# Fitting a minibinder around an oxygenase's tryptophan

A tryptophan sat among the hydrophobic strand residues of this site on a 2OG-Fe(II) oxygenase from Pseudomonadota, with a helical region off to one side. The binder was a 69-residue miniprotein with four strands and a helix. All structures and binding effects here were computed, and would take experiments to confirm.

Target sequence: MPRADGGAPLSLDAERLAQADDDLLNLVVMNLFRPGTINLQKYFADSGAYPYWHCELHPSPEDQGESLHRVVLWTIYLNDKFREGETEFLYQRRKIVPKTGSLLIAPTAFTHTHRGNMPKGGDKYIATSWVLFRRRAAAG

Starting binder: MRRIRARASLFFFLFGRRFRLTIEFSMDDDEDSLRRLPEARDLSRSNASVRIIIELDDKVRRRLEFRYR

A model of the two together, with the target as the first chain:
Amino acid sequence: MPRADGGAPLSLDAERLAQADDDLLNLVVMNLFRPGTINLQKYFADSGAYPYWHCELHPSPEDQGESLHRVVLWTIYLNDKFREGETEFLYQRRKIVPKTGSLLIAPTAFTHTHRGNMPKGGDKYIATSWVLFRRRAAAG
Amino acid sequence: MRRIRARASLFFFLFGRRFRLTIEFSMDDDEDSLRRLPEARDLSRSNASVRIIIELDDKVRRRLEFRYR
Repeated sequence: MPRADGGAPLSLDAERLAQADDDLLNLVVMNLFRPGTINLQKYFADSGAYPYWHCELHPSPEDQGESLHRVVLWTIYLNDKFREGETEFLYQRRKIVPKTGSLLIAPTAFTHTHRGNMPKGGDKYIATSWVLFRRRAAAG
Repeated sequence: MRRIRARASLFFFLFGRRFRLTIEFSMDDDEDSLRRLPEARDLSRSNASVRIIIELDDKVRRRLEFRYR
């Protein structure tokens, strides 16, 4: 459905970007994003897991819309002295085997629904967070 | 003291241009301090650092290397 009031602010941004040199464009795009708070997680051997399928990008009244700004998930495996404990992606049909120091980057939408399988014989430690879009100020 | 370092990238498209997102992570590995952690905790005051780099990546790269002999 077309907009009755037009899209003037978006048109102006596109014209500025079409005229920008590469350095200015790169600066503009970099400023669209922000890092999330880093979450350090421990999963107890033989009992800890994140066993249900989920994605990161979802509405939530509890976080004032923060979850809707999640662009990518990243996860770093801090240890690997355990069996199993994979990060499993449903639609990709992949189990990511933890290796100390390896980094996973994944989209946050439900197309990349995933879960954390239970580690066996050792605790599992990860560091994880997102890259988010910056929240837009109200127009005007 | 051990250090964990990780680096990975992905490409994304915005405004008809290709960009590269790179994440660089480092943390001092102290197994005893990790063992004391409760399940799920923010790292807001931890010994970890992350660097997020976004750069334009759709120009033809130079494939020639000049060698001085």

The starting binder laid its first three strands across the site, with Ile23, Phe25 and Val50 against the target's Trp74. Each mutant was built from, and compared with, the best binder so far, called the working design. Mutations always refer to the binder.

## The binder's helix, first strand and loops

Pro38Glu, in the helix, was predicted to be harmless. Proline had grazed the target's Lys42, and glutamate formed a salt bridge with it. The binder also shifted and traded contacts elsewhere, with no net benefit, so the working design stayed.

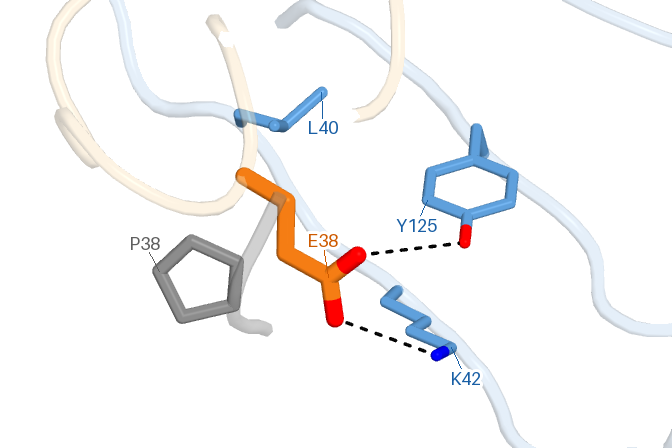
Pro38Glu near target Leu40, Lys42 and Tyr125, with the old binder overlaid on the new pose; old side chains are gray, new ones orange and target residues blue. Only one of the repeated predictions is pictured each time, with dashes for its possible hydrogen bonds; the text counts only contacts that most of the models share.

Ala6Phe and Phe12Ser in strand 1, with Ile54Asn in strand 3, made a far poorer predicted binder. Ala6 had touched target Ile76, while Phe12 and Ile54 both met target Phe33. The mutant could not be placed reliably, so crowding at position 6 and loss of hydrophobic cover were only possible explanations.

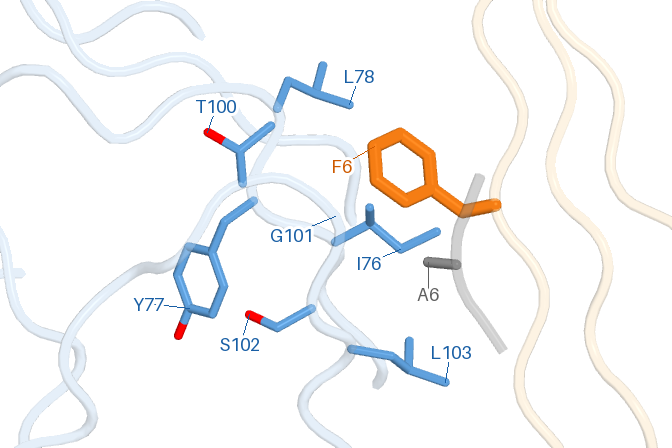
Ala6Phe with target Ile76, Leu78, Gly101 and Leu103.

Predicted affinity was higher with the loop mutations Phe15Leu and Asp29Ser plus Leu64Ile in strand 4. Ile64 reached target Met30, whereas Leu15 lost the phenylalanine's contact with target Leu17 and only brushed Val29 and Leu32. Position 29 had no lasting contact either way. The credit could not be divided, and all three entered the working design.

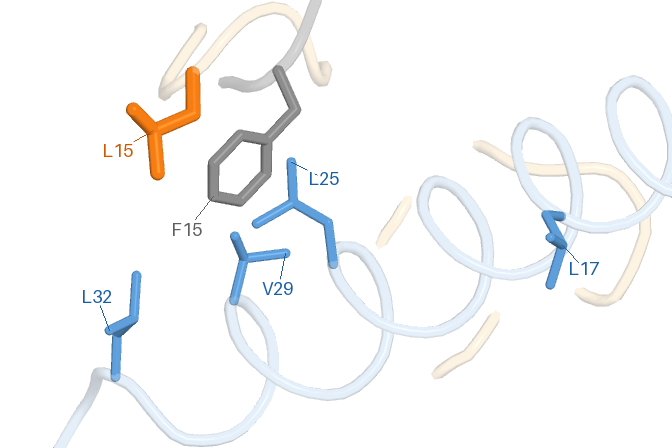
Phe15Leu with target Leu17, Leu25, Val29 and Leu32.

## Strands 3 and 4 and the central patch

Arg5Ser, Val50Tyr and Arg62Val left predicted affinity about the same and were not kept. In strand 3, Tyr50 retained valine's contacts with target Ile38 and Trp74, reached Pro35, and hydrogen-bonded to Ser129 and the backbone of Gly36 and Trp130. Val62 added target Val29, while position 5 still skimmed Gly101. Extra hydrogen bonds need not help, since polar groups must shed water to form them.

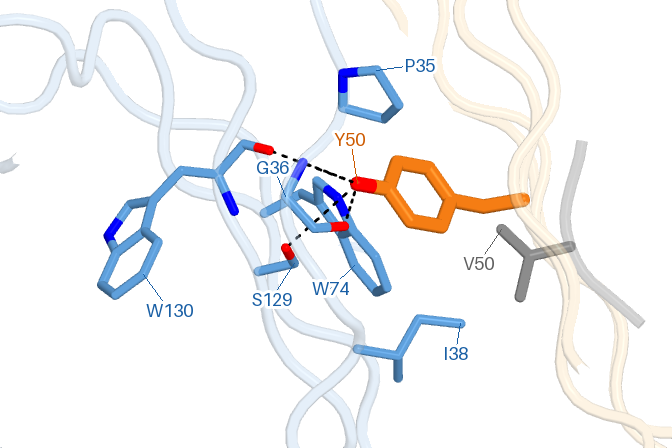
Val50Tyr with target Pro35, Gly36, Ile38, Trp74, Ser129 and Trp130.

Ile4Val with Tyr68Arg was expected to reduce affinity. In strand 1, the shorter valine held target Leu78 but lost Thr100. In strand 4, arginine gave up tyrosine's contacts with target Pro35 and Ile38 and its hydrogen bond to the Gly36 backbone. Either loss could have mattered.

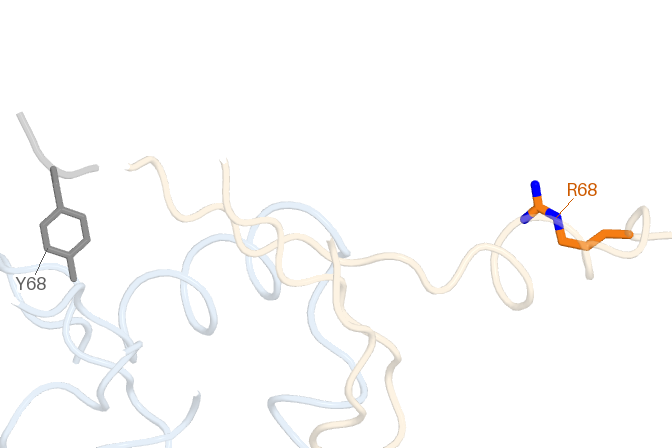
Tyr68Arg, with the old binder overlaid on the new pose and no target residue near enough to draw.

The mutant carrying Asp58Glu and Ile64Phe ranked lower. The longer loop residue brought its negative charge near the target's Asp22, and Phe64 lost isoleucine's contact with target Met30. Repulsion and poorer packing were both plausible causes.

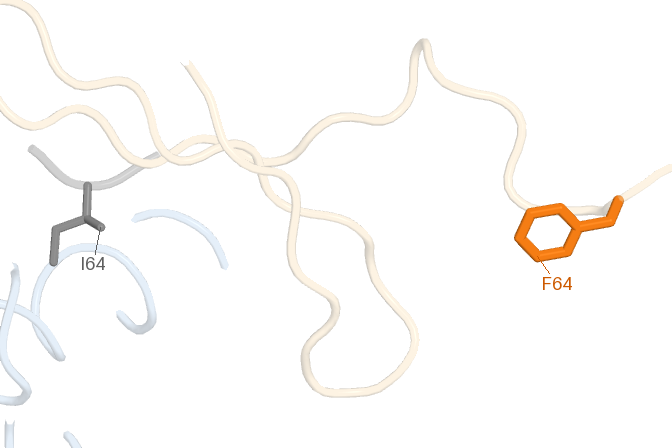
Ile64Phe, with the old binder overlaid on the new pose and no target residue within drawing range.

Phe25His, Ala40Asn and Ile54Arg were predicted to be very harmful, and the binder moved. In strand 2, His25 touched target Trp74 and Ile76 but lost Leu78 and Ala127. Arg54 traded target Phe33 for a salt bridge with Asp22 and a hydrogen bond to Asn26, while the helix's Asn40 made only glancing contact. The polar gains apparently could not replace the hydrophobic losses.

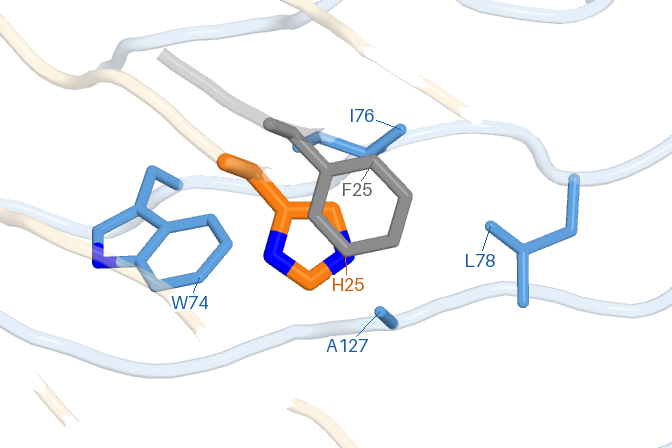
Phe25His with target Trp74, Ile76, Leu78 and Ala127.

## Strands 1 and 2

Leu10Met with Arg17Lys ranked about level and was not adopted. Met10 kept target Ile105 and added Val72. Lys17 reproduced arginine's salt bridge to target Asp22, hydrogen bond to Asn26 and contact with Leu25. Both mutations preserved the chemistry, which probably explained the tolerance.

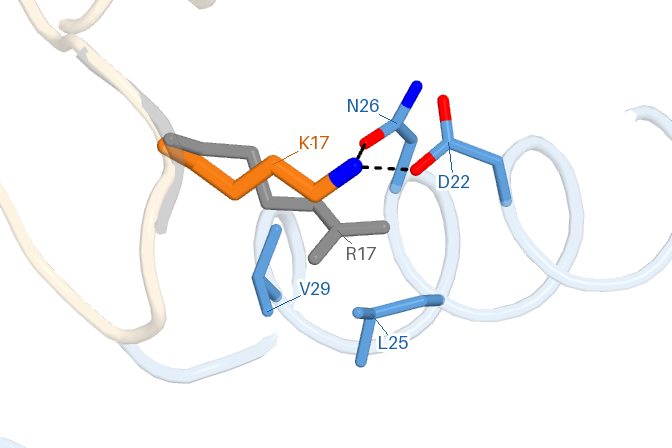
Arg17Lys with target Asp22, Leu25, Asn26 and Val29.

Predicted affinity was far lower for Ala6Trp with Ala8Phe. Both alanines had rested against target Leu103. The rings reached more of the target, including Ile76 and Gly101, but position 8 lost Ile105, and the binder's Ile4 came away from target Leu78 and Thr100. Their bulk may have kept strand 1 from seating closely.

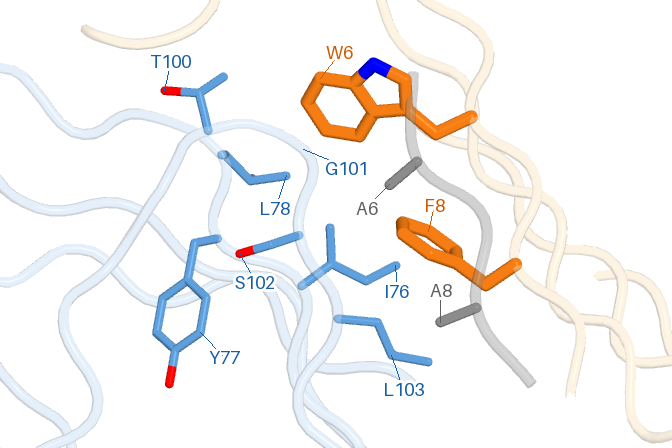
Ala6Trp and Ala8Phe with target Ile76, Leu78, Thr100, Gly101 and Leu103.

Ala8Pro, Phe25Trp and Leu34His gave a poorer predicted binder, in a shifted position. Pro8 kept alanine's partners, though proline generally suits strands badly. Trp25 left target Leu78 and Ala127 for Leu103 and a hydrogen bond to the Gly101 backbone. In the helix, His34 lost target Leu78 and Tyr125, so uncovering Leu78 may have contributed.

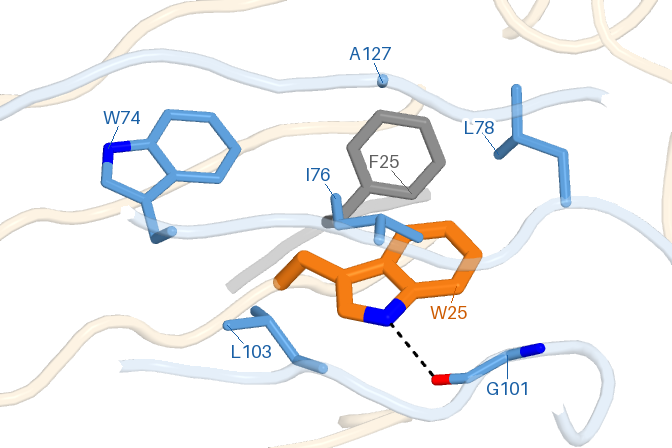
Phe25Trp with target Trp74, Ile76, Leu78, Gly101, Leu103 and Ala127.

Phe11Ser with Leu21Ile was expected to enhance affinity, and both joined the working design. Position 11 had no stable target contact, and Ile21 met target Val72 and Val131 just as leucine had. Nearby, the binder's Leu10 gained target Val72, Ala106 and Pro107. Isoleucine's preference for strands might have helped, but the mutated residues' contacts did not explain the gain.

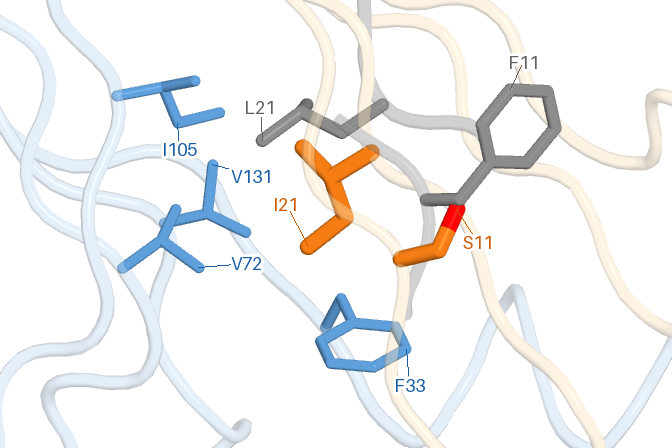
Leu21Ile and Phe11Ser with target Phe33, Val72, Ile105 and Val131.

Ile23Pro, Ile54Asp and Phe66Asn ranked far lower, and the binder changed position. Pro23 still met target Trp74, swapping Leu103 for Ile105, but proline lacks the backbone NH used in strand pairing. Asp54 lost target Phe33 and scarcely reached Val29, and Asn66 in strand 4 lost Pro35. Both sheet geometry and hydrophobic cover may have suffered.

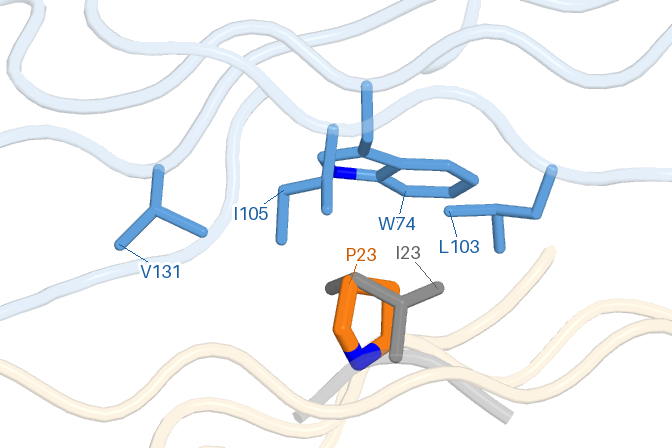
Ile23Pro with target Trp74, Leu103, Ile105 and Val131.

Ala6Gly, Ala8Met and Leu37Tyr were predicted to be harmless, and were left behind. Gly6 only skimmed the target, Met8 kept target Leu103 and Ile105, and Tyr37 in the helix lost target Leu40. Position 8 evidently had room for a flexible chain, at least with glycine at position 6.

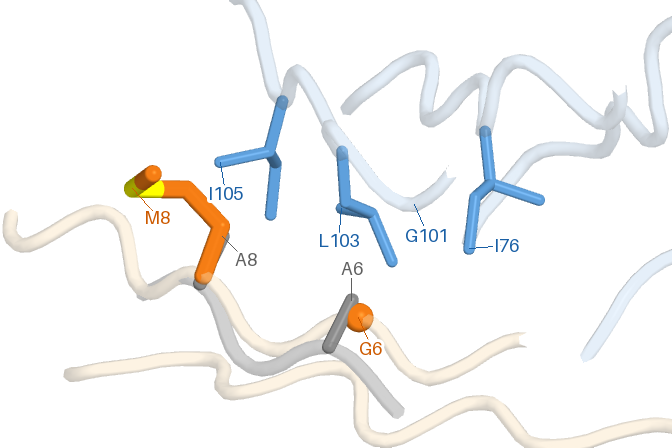
Ala8Met and Ala6Gly with target Ile76, Gly101, Leu103 and Ile105.

## The rims and the residues around Trp74

Pro38Glu, tried on the current working design, was predicted to be helpful and was carried forward. Proline had touched target Lys42 and Tyr125; glutamate kept only Tyr125, with no salt bridge. The binder's Leu34 also lost contacts, so the interface offered no clear explanation. Glutamate suits helices better than proline, but its earlier neutral result suggested that any benefit depended on the surrounding sequence.

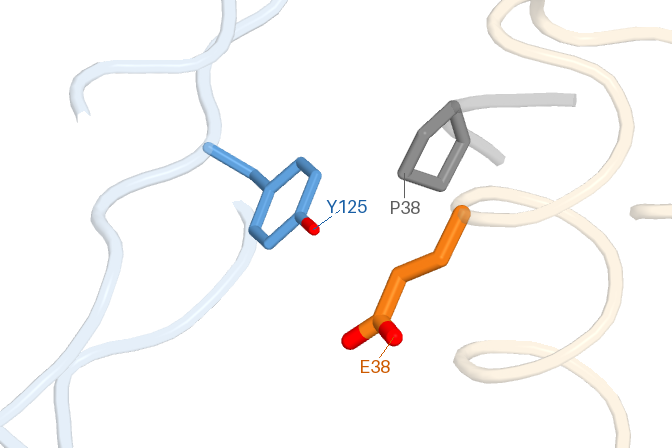
Pro38Glu beside target Tyr125, with the old binder overlaid on the new pose.

Leu15Tyr, Arg17Trp and Phe25Tyr were expected to reduce affinity sharply. Tyr15 exchanged target Leu12 for Leu32, and Trp17 lost the hydrogen bonds arginine now made to the backbone of target Leu17 and Ala18. Tyr25 left target Trp74 and Leu78 for Leu103 and a hydrogen bond to the Gly101 backbone, much as tryptophan had. No mutation could be singled out.

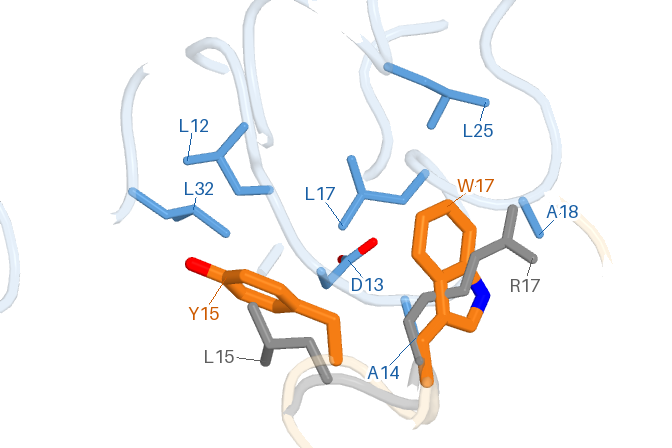
Leu15Tyr and Arg17Trp with target Leu12, Leu17, Ala18, Leu25 and Leu32.

Val50Thr alone lowered predicted affinity. Threonine has nearly valine's shape, with a hydroxyl replacing a methyl, and it kept target Trp74 but lost Ile38. The tolerated tyrosine had reached both and found partners for its hydroxyl, which suggested that this spot needed enough nonpolar surface to cover both residues.

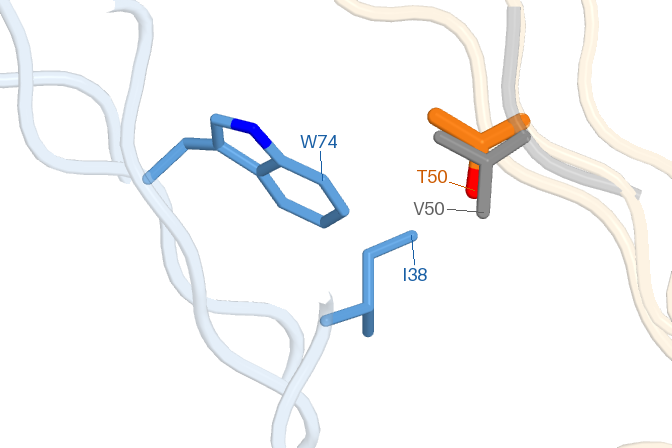
Val50Thr with target Ile38 and Trp74.

Ile23Ser with Phe25Leu was a much poorer predicted binder. Ser23 still touched target Trp74 and Leu103, but with a small polar side chain. Leu25 kept target Trp74 and Ile76 and lost Leu78. Shrinking both residues probably left the central patch underfilled.

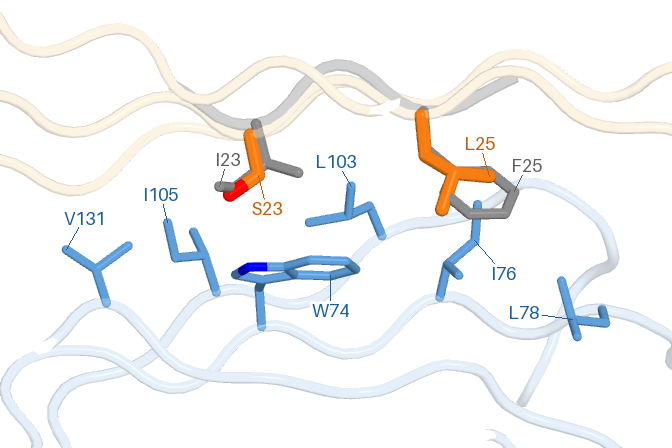
Phe25Leu and Ile23Ser with target Trp74, Ile76, Leu78 and Leu103.

Predicted affinity hardly moved with Phe12Met, Leu37Ile and Leu56Val, so the working design stood. Met12 traded target Phe33 for Val71, Ile37 kept Leu40, and Val56 held Leu25 but lost Val29. These outer positions seemed to accept other hydrophobic residues.

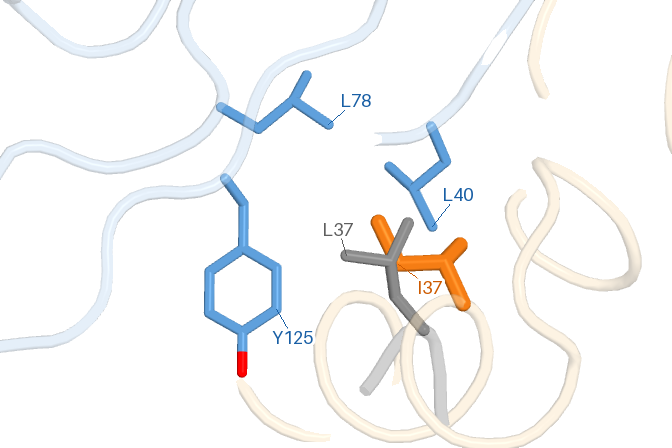
Leu37Ile with target Leu40, Leu78 and Tyr125.

## The whole interface

The best design combined Phe11Ser, Phe15Leu, Leu21Ile, Asp29Ser, Pro38Glu and Leu64Ile. It ranked far higher than the start, with a confidently predicted interface.

Final binder: MRRIRARASLSFFLLGRRFRITIEFSMDSDEDSLRRLEEARDLSRSNASVRIIIELDDKVRRRIEFRYR

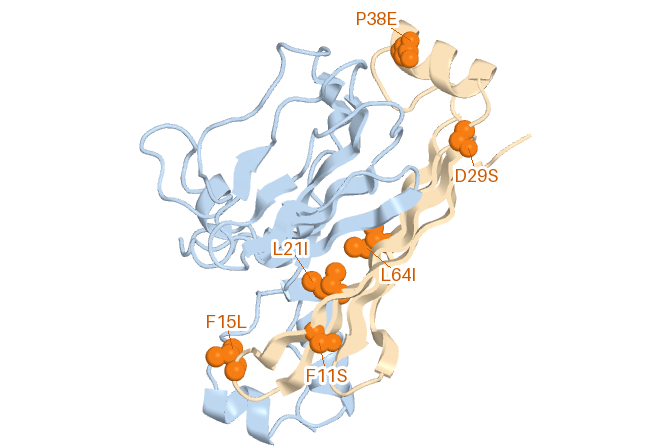
The final complex, with the target pale blue, the binder pale orange and side chains that differ from the start as orange spheres.

The predictions favored continuous hydrophobic cover of the target's strands. On the binder, that meant Ile23 and Phe25 over target Trp74, Ile76, Leu78 and Leu103; valine or tyrosine at position 50 spanning target Ile38 and Trp74; and Ile54 against target Val29 and Phe33. Binder Leu10, Ile21 and Ile52 extended the cover across target Val72, Ile105, Val131 and Pro35, with Ile4 and Tyr68 at the edges. Position 6 did best when small, and basic binder residues complemented the target's Asp22.

The predictions disfavored threonine at binder position 50. With less certainty, because the mutations came in groups, they also argued against aromatic rings at 6 and 8, proline or serine at 23, polar residues at 54, and acidic side chains near target Asp22. Every replacement for the binder's Phe25 lost contact with target Leu78 and belonged to a lower-ranked mutant, making phenylalanine the favored choice there.